Biochemist: How does a binder grip a surface where greasy side chains lie among lysines and glutamates, without burying a charge it cannot satisfy? Our target is a plant translation initiation factor 3 C-terminal domain-containing protein, and our binder is a nanobody.

Target: MDLKELKMGYNIDVHDYSVRLKAAQKFLKDGDKVKVIVNLKGRENEFRAKAVELLKQFQIDVGELATLEGKNFKDRNMFIVLVPNKILLQKAQDQPKEND

Starting nanobody: QVQLQESGGGLVQAGGSLRLSCAVSGIAVSDALMYWYRQAPGKQRELVAIIDTDGSTIYADSAKGRFTISRDNTKNTVYLQMDNLKPEDTAVYYCNAWYDPYDYWGQGTQVTVSS

Predicted complex (target, then binder):
Amino acid sequence: MDLKELKMGYNIDVHDYSVRLKAAQKFLKDGDKVKVIVNLKGRENEFRAKAVELLKQFQIDVGELATLEGKNFKDRNMFIVLVPNKILLQKAQDQPKEND
Amino acid sequence: QVQLQESGGGLVQAGGSLRLSCAVSGIAVSDALMYWYRQAPGKQRELVAIIDTDGSTIYADSAKGRFTISRDNTKNTVYLQMDNLKPEDTAVYYCNAWYDPYDYWGQGTQVTVSS
């Protein structure tokens, strides 16, 4: 089990977001942890809420492939850590799964 | 069963105030990240405010200085105090709980700010 890092800007567009989401799904299916990071620069408070929303949406979009191991929303290095959900990944490998 | 029920919306004049409530059952509000979102007609839903499990808060830029998120753990209720309301604050306001791994939503309450 390795830790894979995926970085996003707080204002990431839909295409780049989708690429990172697909990468996270692959890493989780391979049994790896995924750290999803938004580093904030400049006006800290202006972008903190957007970064949290982005990270929350990312975890929701990963869905049952992972559970949340940890988070940091308290400083400019904002992140979540997703770990594979072994029970559901076992089921996904045994059955064809609806992917995006 | 987790349920979130918003209340306190209505019609208010610009410059006025409203306090929204989100009554929660099934989980303790202190155990979840609690959110207020809003969605105006024809626009994407946007985050307004967050209160984390430790009580720390984060505000969207549009809300900072005018809106205050808070909670009352004994009533298991989250609030959004909205002051100095503007017509652009007109939206349906939603309460949301991120209680890992689950994401729970209320049905929303309409806030209408007339000029």
């Amino acid at each position: 089990m390795d830790l894979k890092e995926l970085k996003m800007g707080y204002n990431i567009d839909v295409h780049d977001y989708s690429v990172r989401l697909k990468a996270a799904q692959k890493f989780l299916k391979d049994g790896d942890k995924v750290k999803v990071i938004v580093n904030l620069k400049g006006r800290e408070n202006e972008f903190r809420a957007k970064a949290v929303e982005l990270l929350k949406q990312f975890q929701i979009d990963v869905g049952e492939l992972a559970t949340l191991e940890g988070k940091n929303f308290k400083d400019r290095n904002m992140f979540i850590v997703l770990v594979p959900n072994k029970i559901l990944l076992q089921k996904a490998q045994d059955q064809p799964k609806e992917n995006d | 069963q987790v349920q979130l029920q918003e209340s306190g919306g209505g019609l208010v004049q610009a410059g006025g105030s409203l306090r929204l409530s989100c009554a929660v059952s099934g989980i303790a509000v202190s155990d979840a990240l609690m959110y207020w979102y809003r969605q105006a007609p024809g626009k994407q839903r946007e985050l307004v405010a967050i209160i984390d499990t430790d009580g720390s808060t984060i505000y969207a830029d549009s809300a900072k200085g005018r809106f205050t998120i808070s909670r009352d753990n004994t009533k298991n209720t989250v609030y959004l105090q909205m002051d100095n309301l503007k017509p652009e604050d007109t939206a349906v306001y939603y309460c949301n709980a991120w209680y890992d791994p689950y994401d729970y939503w209320g049905q929303g309450t309409q806030v209408t700010v007339s000029s």

Structural biologist: The structures and outcomes are all model predictions, so experiments might show something different. Numbering runs sequentially along each chain, with no antibody scheme. The nanobody lies across a target helix bearing Val52, Lys56 and Gln59, and reaches Leu68, Lys71, Phe73 and Lys74 beside it. Each variant is built on and compared with the baseline, the best design so far.

Biochemist: With p.Trp98Glu in CDR3, would the binder hold the target more firmly?

Structural biologist: No, far less firmly, by prediction. Trp98 rests against target Lys56, Gln59 and Phe73 and hydrogen-bonds to Gln59. With glutamate, no reliable binding arrangement emerges. The nearby lysine presumably cannot compensate for putting a charge where nonpolar surface was.

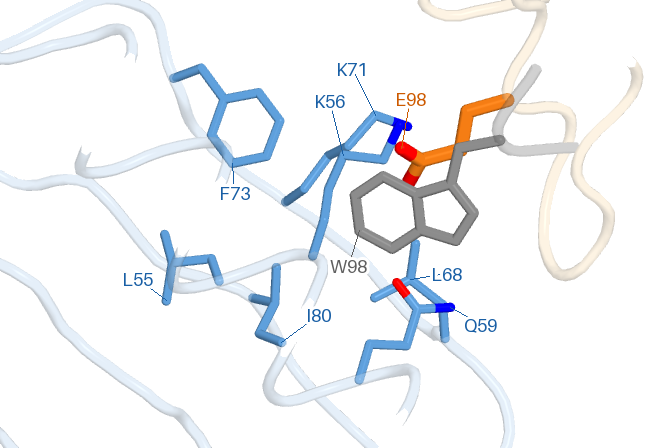
The p.Trp98Glu site near target Lys56, Gln59 and Phe73, with the old side chain gray, the new one orange and target residues blue. Here and below, any dashes link polar atoms that lie close in one sampled model; only those that persist from model to model count as bonds in the text.

Biochemist: How does p.Asp54Ser with p.Trp98Phe compare with the baseline in affinity?

Structural biologist: It is predicted to fall far short, with no dependable docking. Serine cannot keep the salt bridge from CDR2's Asp54 to target Lys74, and phenylalanine lacks tryptophan's hydrogen-bond donor. Either loss could matter.

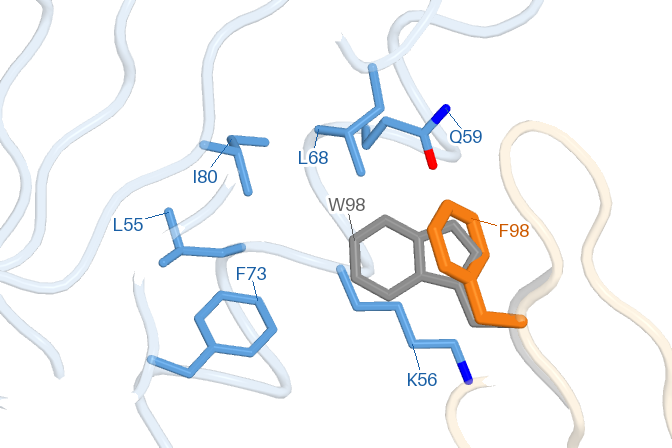
The p.Trp98Phe swap overlaid on the baseline pose, near target Lys56, Gln59 and Phe73.

Biochemist: Does p.Asp103Trp give better affinity?

Structural biologist: No, much poorer predicted affinity. Asp103, in CDR3, forms a salt bridge with target Lys56 and leans on Ile60. The variant cannot be placed with confidence, probably because a bulky neutral ring replaces the lysine's charge partner.

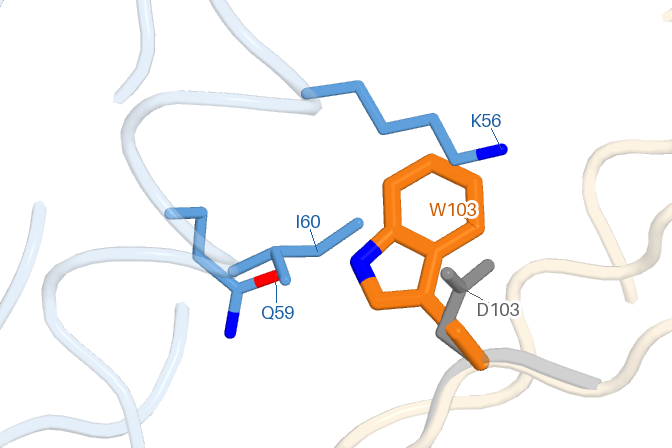
The p.Asp103Trp swap overlaid on the baseline pose, near target Lys56, Gln59 and Ile60.

Biochemist: Tell me whether p.Tyr59Phe affects binding.

Structural biologist: It doesn't appear to in the model, so the baseline stays. This CDR2 position only grazes target Ala49 with either ring, so the hydroxyl seems to contribute little.

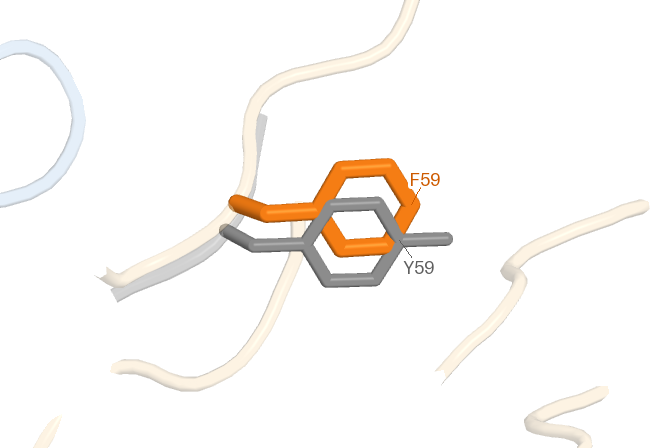
The p.Tyr59Phe site, with no target residue close enough to be drawn.

Biochemist: Would p.Tyr35Met with p.Trp98Pro tighten the grip?

Structural biologist: No, the predicted grip is far weaker, and the binder's position becomes uncertain. CDR1's Tyr35 lies against target Val52 and Lys56, and Trp98 also covers that lysine. Both rings go, and proline constrains the CDR3 backbone, so I cannot separate the causes.

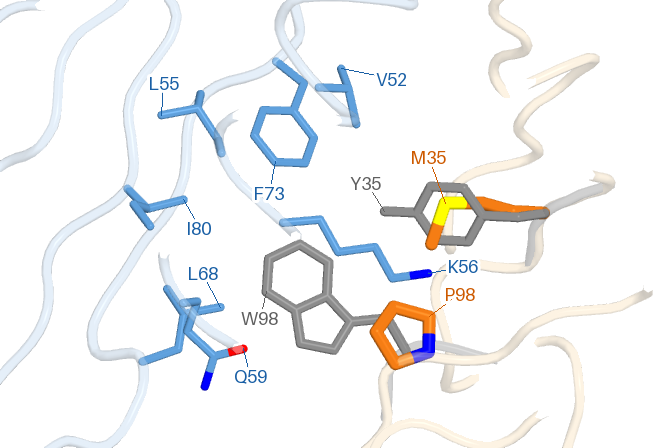
The p.Trp98Pro and p.Tyr35Met swaps overlaid on the baseline pose, near target Val52, Lys56 and Phe73.

Biochemist: Where does p.Asp52Tyr stand against the baseline?

Structural biologist: Far below it in computed affinity. Asp52, in CDR2, pairs with target Lys71, and the tyrosine variant yields no trustworthy complex. That lysine likely needs a compact, negatively charged neighbor.

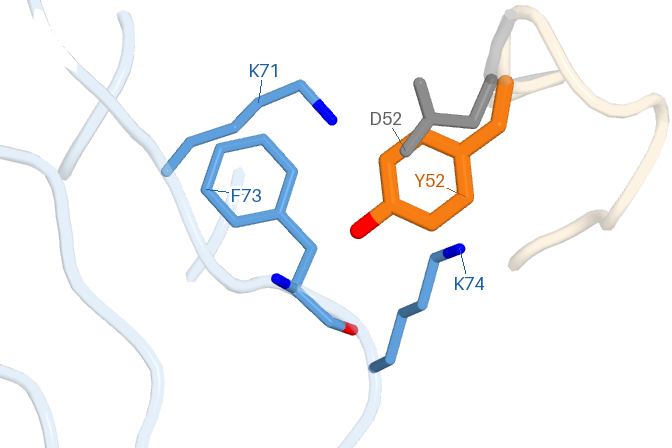
The p.Asp52Tyr swap overlaid on the baseline pose, near target Lys71, Phe73 and Lys74.

Biochemist: Does p.Trp98Leu with p.Asp100Phe improve affinity?

Structural biologist: Yes, predicted affinity is far better, and both swaps enter the baseline. Leu98 keeps contact with target Lys56, trading Gln59 and Phe73 for Ile60. Asp100 touched target Leu68 and hydrogen-bonded to its backbone, whereas Phe100 spreads over Gln59, Ala66, Thr67, Leu68 and Leu82.

Elsewhere, binder Pro101 meets target Gly63, and binder Thr53 and Tyr102 gain hydrogen bonds to Lys71 and Glu64, respectively. CDR3 seems to settle more fully against the target, though neither swap can take sole credit.

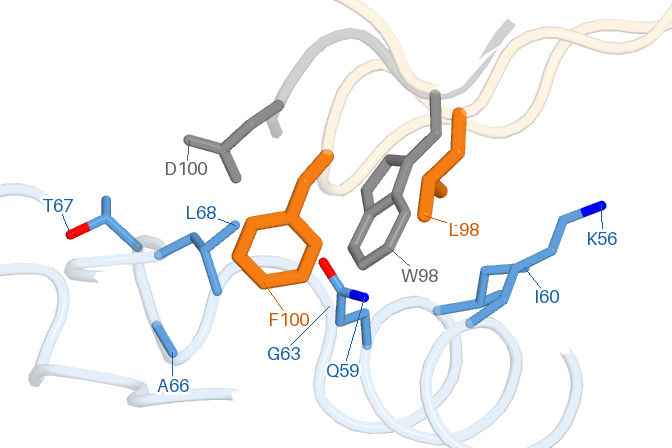
The p.Asp100Phe and p.Trp98Leu swaps near target Lys56, Gln59, Ile60 and Leu68.

Biochemist: Do p.Leu33Tyr and p.Ile50Leu together affect binding?

Structural biologist: They seem to: modelled binding weakens. In CDR1, Tyr33 adds target Lys71 to leucine's Phe73 contact. In CDR2, Ile50 sat against target Val52, but Leu50 only brushes Val52 and Phe73. Binder Ile58 shifts from Ala49 to Phe73, Phe100 leaves Leu82, and Thr53 loses its bond to Lys71. The pair may disturb the fit more than the added contacts repay.

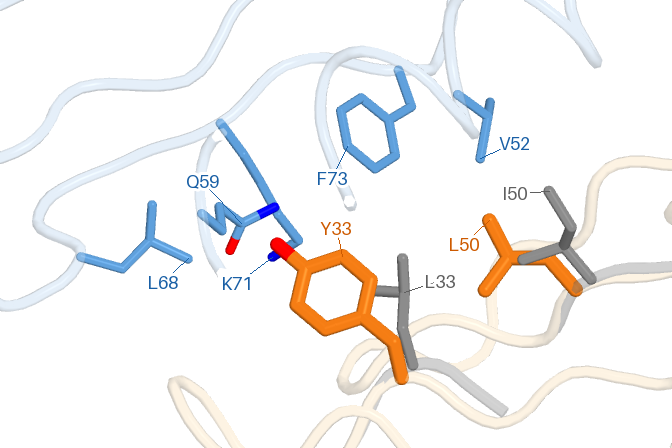
The p.Leu33Tyr and p.Ile50Leu swaps near target Val52, Lys71 and Phe73.

Biochemist: With p.Phe100Asn, would the binder hold on more firmly?

Structural biologist: Yes, it is expected to, and this becomes the baseline. Asparagine gives up much of the ring's reach but stays against target Leu68 and hydrogen-bonds to Gln59. Binder Tyr102 also settles against Glu64. A well-placed amide apparently serves this partly polar patch better than broad coverage.

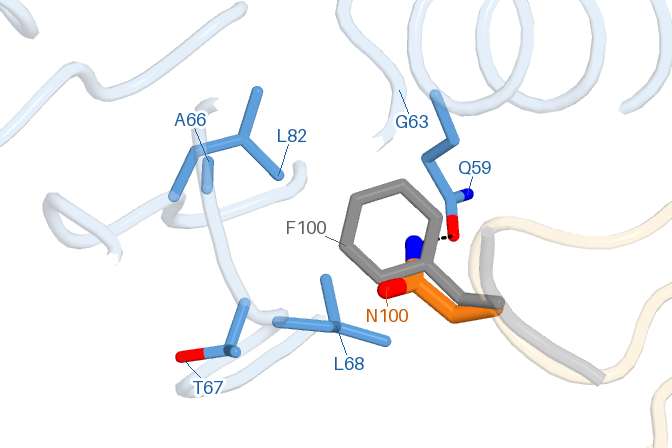
The p.Phe100Asn swap near target Gln59, Ala66, Thr67, Leu68 and Leu82.

Biochemist: How does p.Leu98Asp compare?

Structural biologist: It falls far short in predicted affinity, and no convincing complex forms. Leu98 nestles against target Lys56 and Ile60. As with glutamate here, the likely cost is stripping water from an acid in a spot suited to hydrocarbon.

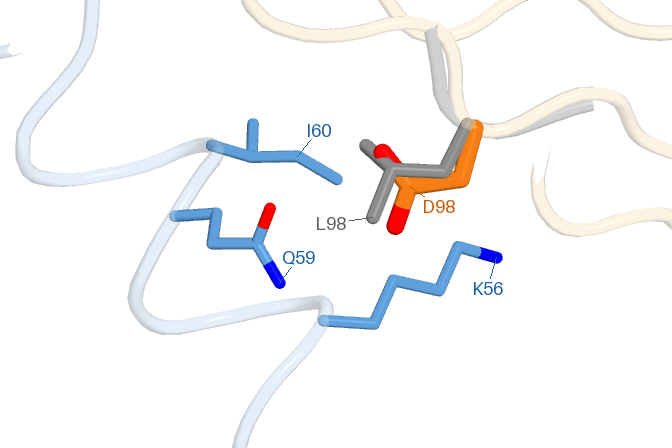
The p.Leu98Asp swap overlaid on the baseline pose, near target Lys56, Gln59 and Ile60.

Biochemist: Does p.Asn100Thr with p.Tyr102His give better affinity?

Structural biologist: No, poorer affinity is predicted. Thr100 preserves the hydrogen bond to target Gln59 and the Leu68 contact. His102, however, scarcely reaches target Glu64, which tyrosine both lay against and hydrogen-bonded. That points to the shorter ring, although the swaps are not separated.

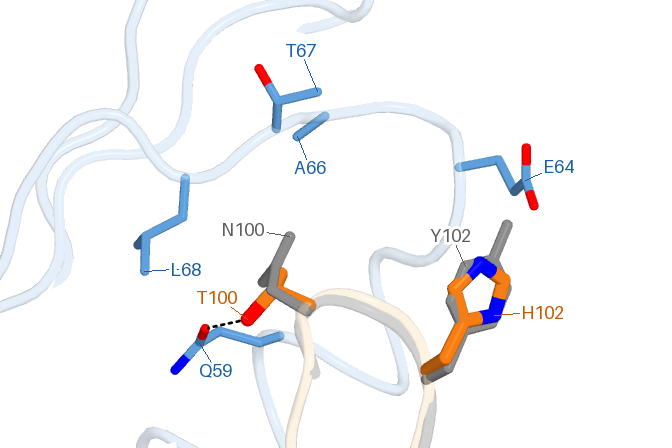
The p.Asn100Thr and p.Tyr102His swaps near target Gln59, Glu64 and Leu68.

Biochemist: Tell me whether p.Asn100Tyr with p.Asp103Trp changes binding.

Structural biologist: It seems to: computed binding weakens greatly, leaving no credible arrangement. The amide that bonds to target Gln59 and the acid that pairs with Lys56 both go. Since p.Asp103Trp alone did similar harm earlier, this says little about Tyr100.

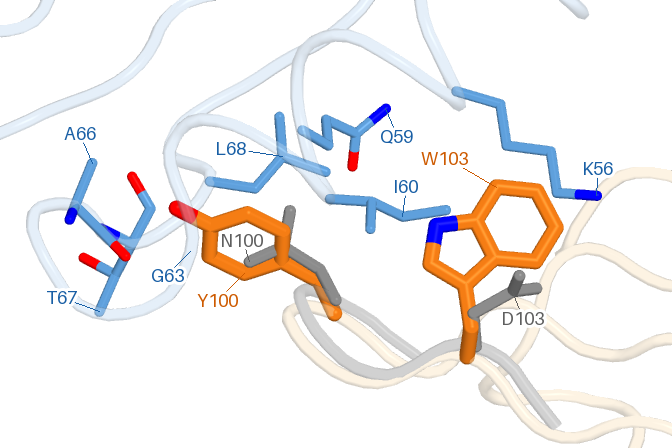
The p.Asn100Tyr and p.Asp103Trp swaps overlaid on the baseline pose, near target Lys56, Gln59 and Leu68.

Biochemist: Would p.Ser56Gly with p.Pro101Ile give a firmer hold?

Structural biologist: No, a looser one in the prediction. Binder position 56, in CDR2, makes no lasting contact either way. Pro101 touches target Gly63 and Glu64, while isoleucine keeps only Gly63. Binder Tyr102 lets go of Glu64, and Asn100 now bonds to Gln59 through its backbone and touches Thr67. Proline may hold CDR3 in shape, though glycine's flexibility could also contribute.

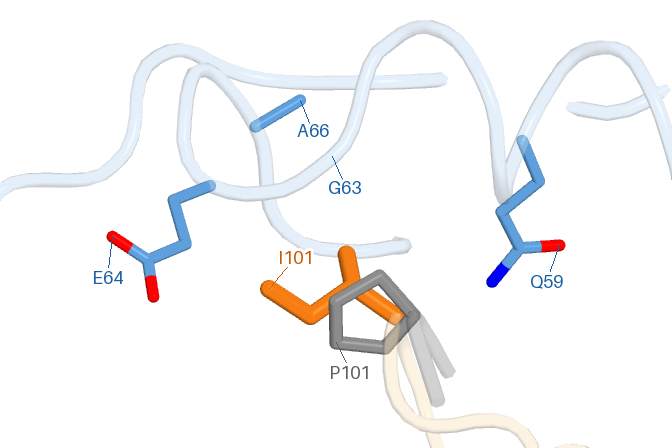
The p.Pro101Ile swap near target Gln59, Gly63 and Glu64.

Biochemist: How does p.Ile58Asp with p.Asp103Ile measure up?

Structural biologist: It is predicted to bind far worse, with no settled position on the target. CDR2's Ile58 lies against target Arg48 and Ala49, so one swap puts charge into a packing contact, while the other removes the partner of target Lys56. Either could be enough.

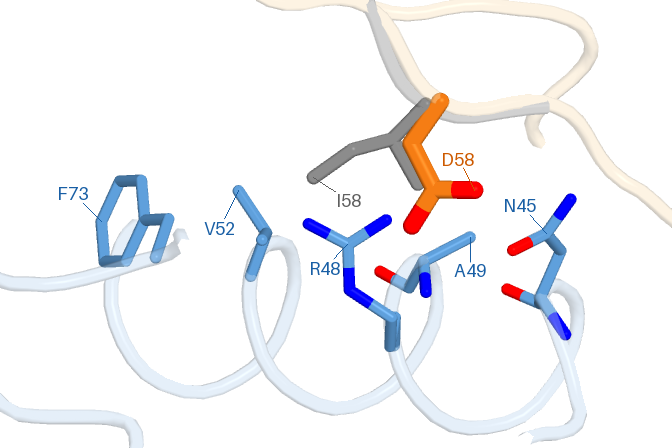
The p.Ile58Asp swap overlaid on the baseline pose, near target Arg48, Ala49 and Val52.

Biochemist: Does p.Asp54Ala raise affinity?

Structural biologist: No, predicted affinity drops sharply. The salt bridge to target Lys74 disappears, and alanine finds no steady partner. Binder Thr53 loses its bond to Lys71, Leu33 leaves Phe73, and Ile58 moves from Ala49 to Phe73. New contacts from binder Asp52 and Asn100 do not compensate, suggesting that the salt bridge anchors CDR2.

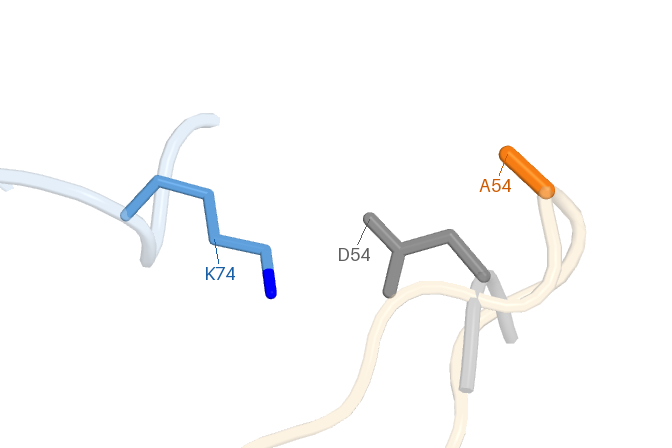
The p.Asp54Ala swap beside target Lys74.

Biochemist: Does p.Asp103Gln affect binding?

Structural biologist: It seems to: binding weakens in the model. Glutamine still touches target Ile60 but cannot form the salt bridge with Lys56. Binder Leu98 also slips off Ile60, while Asn100 gains Thr67. Polarity alone apparently cannot replace the charge.

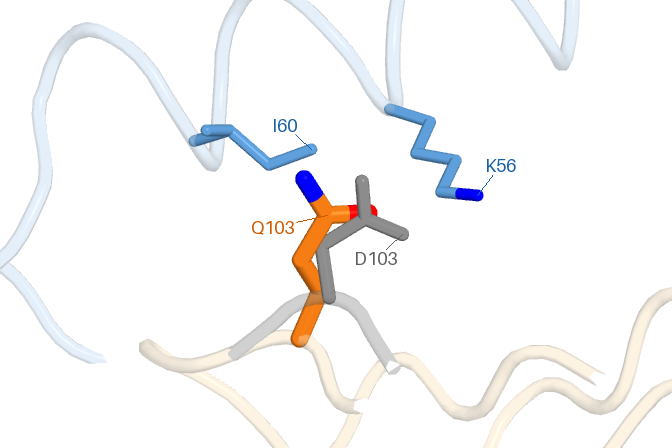
The p.Asp103Gln swap near target Lys56 and Ile60.

Biochemist: With p.Ile50Tyr, would the binder grip more firmly?

Structural biologist: Yes, more firmly by prediction, and it joins the baseline. Tyrosine keeps isoleucine's contact with target Val52 and extends to Phe73. Binder Leu47 and Ile58 also close in on Val52, although Leu33 loses Phe73. The ring plausibly fills the nonpolar space between the target's helix and loop.

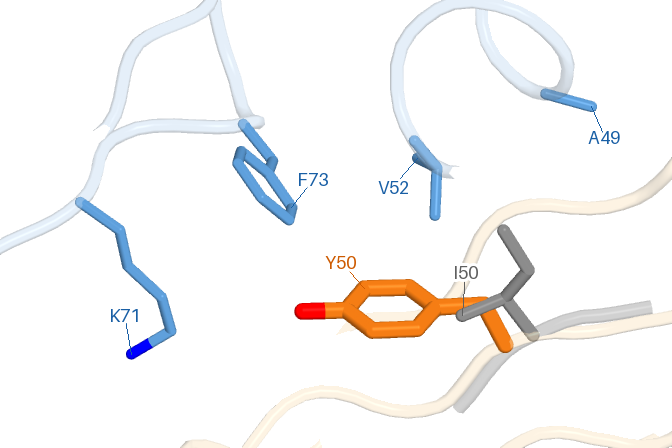
The p.Ile50Tyr swap near target Ala49, Val52, Lys71 and Phe73.

Biochemist: How does p.Ile58Thr with p.Asn100Arg compare?

Structural biologist: It falls far short in the prediction, without a reliable docking. Threonine brings a hydroxyl to where Ile58 covers target Arg48, Ala49 and Val52. Long, charged arginine replaces an asparagine that here hydrogen-bonds to target Gln59 and the Leu68 backbone. Both could plausibly hurt.

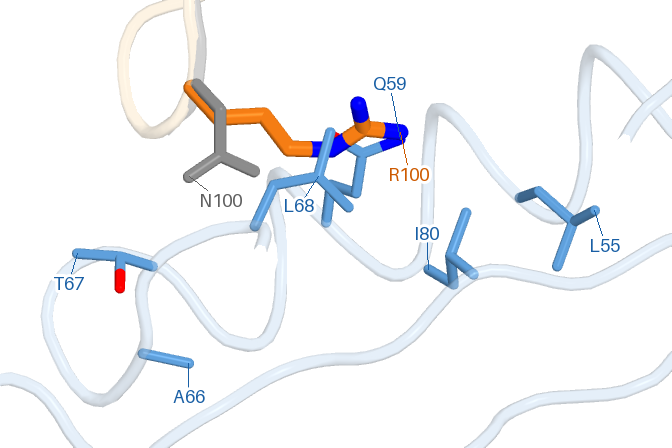
The p.Asn100Arg swap overlaid on the baseline pose, near target Gln59, Thr67 and Leu68.

Biochemist: Does p.Asp54Tyr with p.Ile58Val give better affinity?

Structural biologist: No, far poorer computed affinity, and the complex is ill-defined. Tyrosine removes the salt bridge to target Lys74, and valine offers less surface to Arg48, Ala49 and Val52. The alanine result at binder position 54 suggests that losing the acid could suffice, so valine's own effect is unknown.

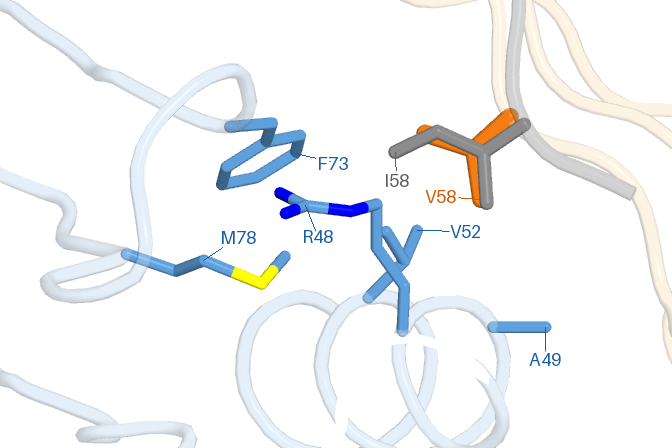
The p.Ile58Val swap near target Arg48, Ala49, Val52 and Phe73.

Biochemist: Which design is best overall?

Structural biologist: The one carrying p.Ile50Tyr, p.Trp98Leu and p.Asp100Asn. It is predicted to bind far better than the starting nanobody, with a confidently modelled interface.

Final nanobody: QVQLQESGGGLVQAGGSLRLSCAVSGIAVSDALMYWYRQAPGKQRELVAYIDTDGSTIYADSAKGRFTISRDNTKNTVYLQMDNLKPEDTAVYYCNALYNPYDYWGQGTQVTVSS

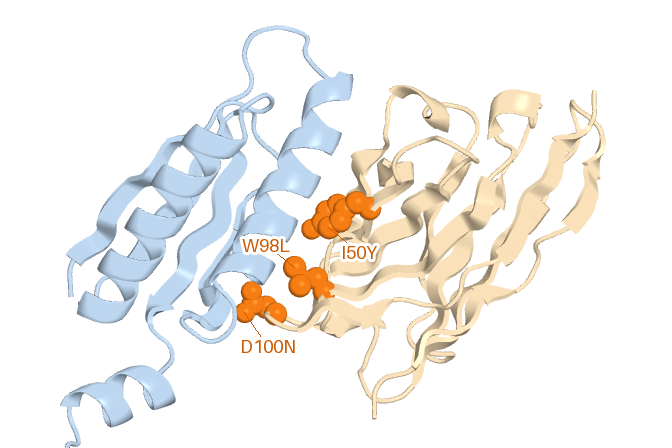
The whole final complex, with the target pale blue, the binder pale orange and side chains that differ from the start as orange spheres.

Biochemist: So what does this target want from a binder?

Structural biologist: The predictions favor an acid for each contacted lysine: binder Asp52 for target Lys71, Asp54 for Lys74 and Asp103 for Lys56. Binder Tyr37 and Asn96 also hydrogen-bond to Lys56, and Thr53 to Lys71, though those positions are untested.

Between these charges, the predictions favor close nonpolar packing. Binder Tyr50 spans target Val52 and Phe73, supported around Val52 by Tyr35, Leu47 and Ile58, while Leu98 lies against Lys56 and Ile60. Further along CDR3, they favor a small amide at 100 for target Gln59 and Leu68, followed by Pro101 and Tyr102 against Gly63 and Glu64.

They argue against neutralizing any of those aspartates or placing an acid at binder position 98. Replacing Tyr35, Ile58, Pro101 or Tyr102 also looks risky, though that evidence comes only from paired swaps. And as position 100 shows, a side chain that touches more of the target is not always predicted to bind better.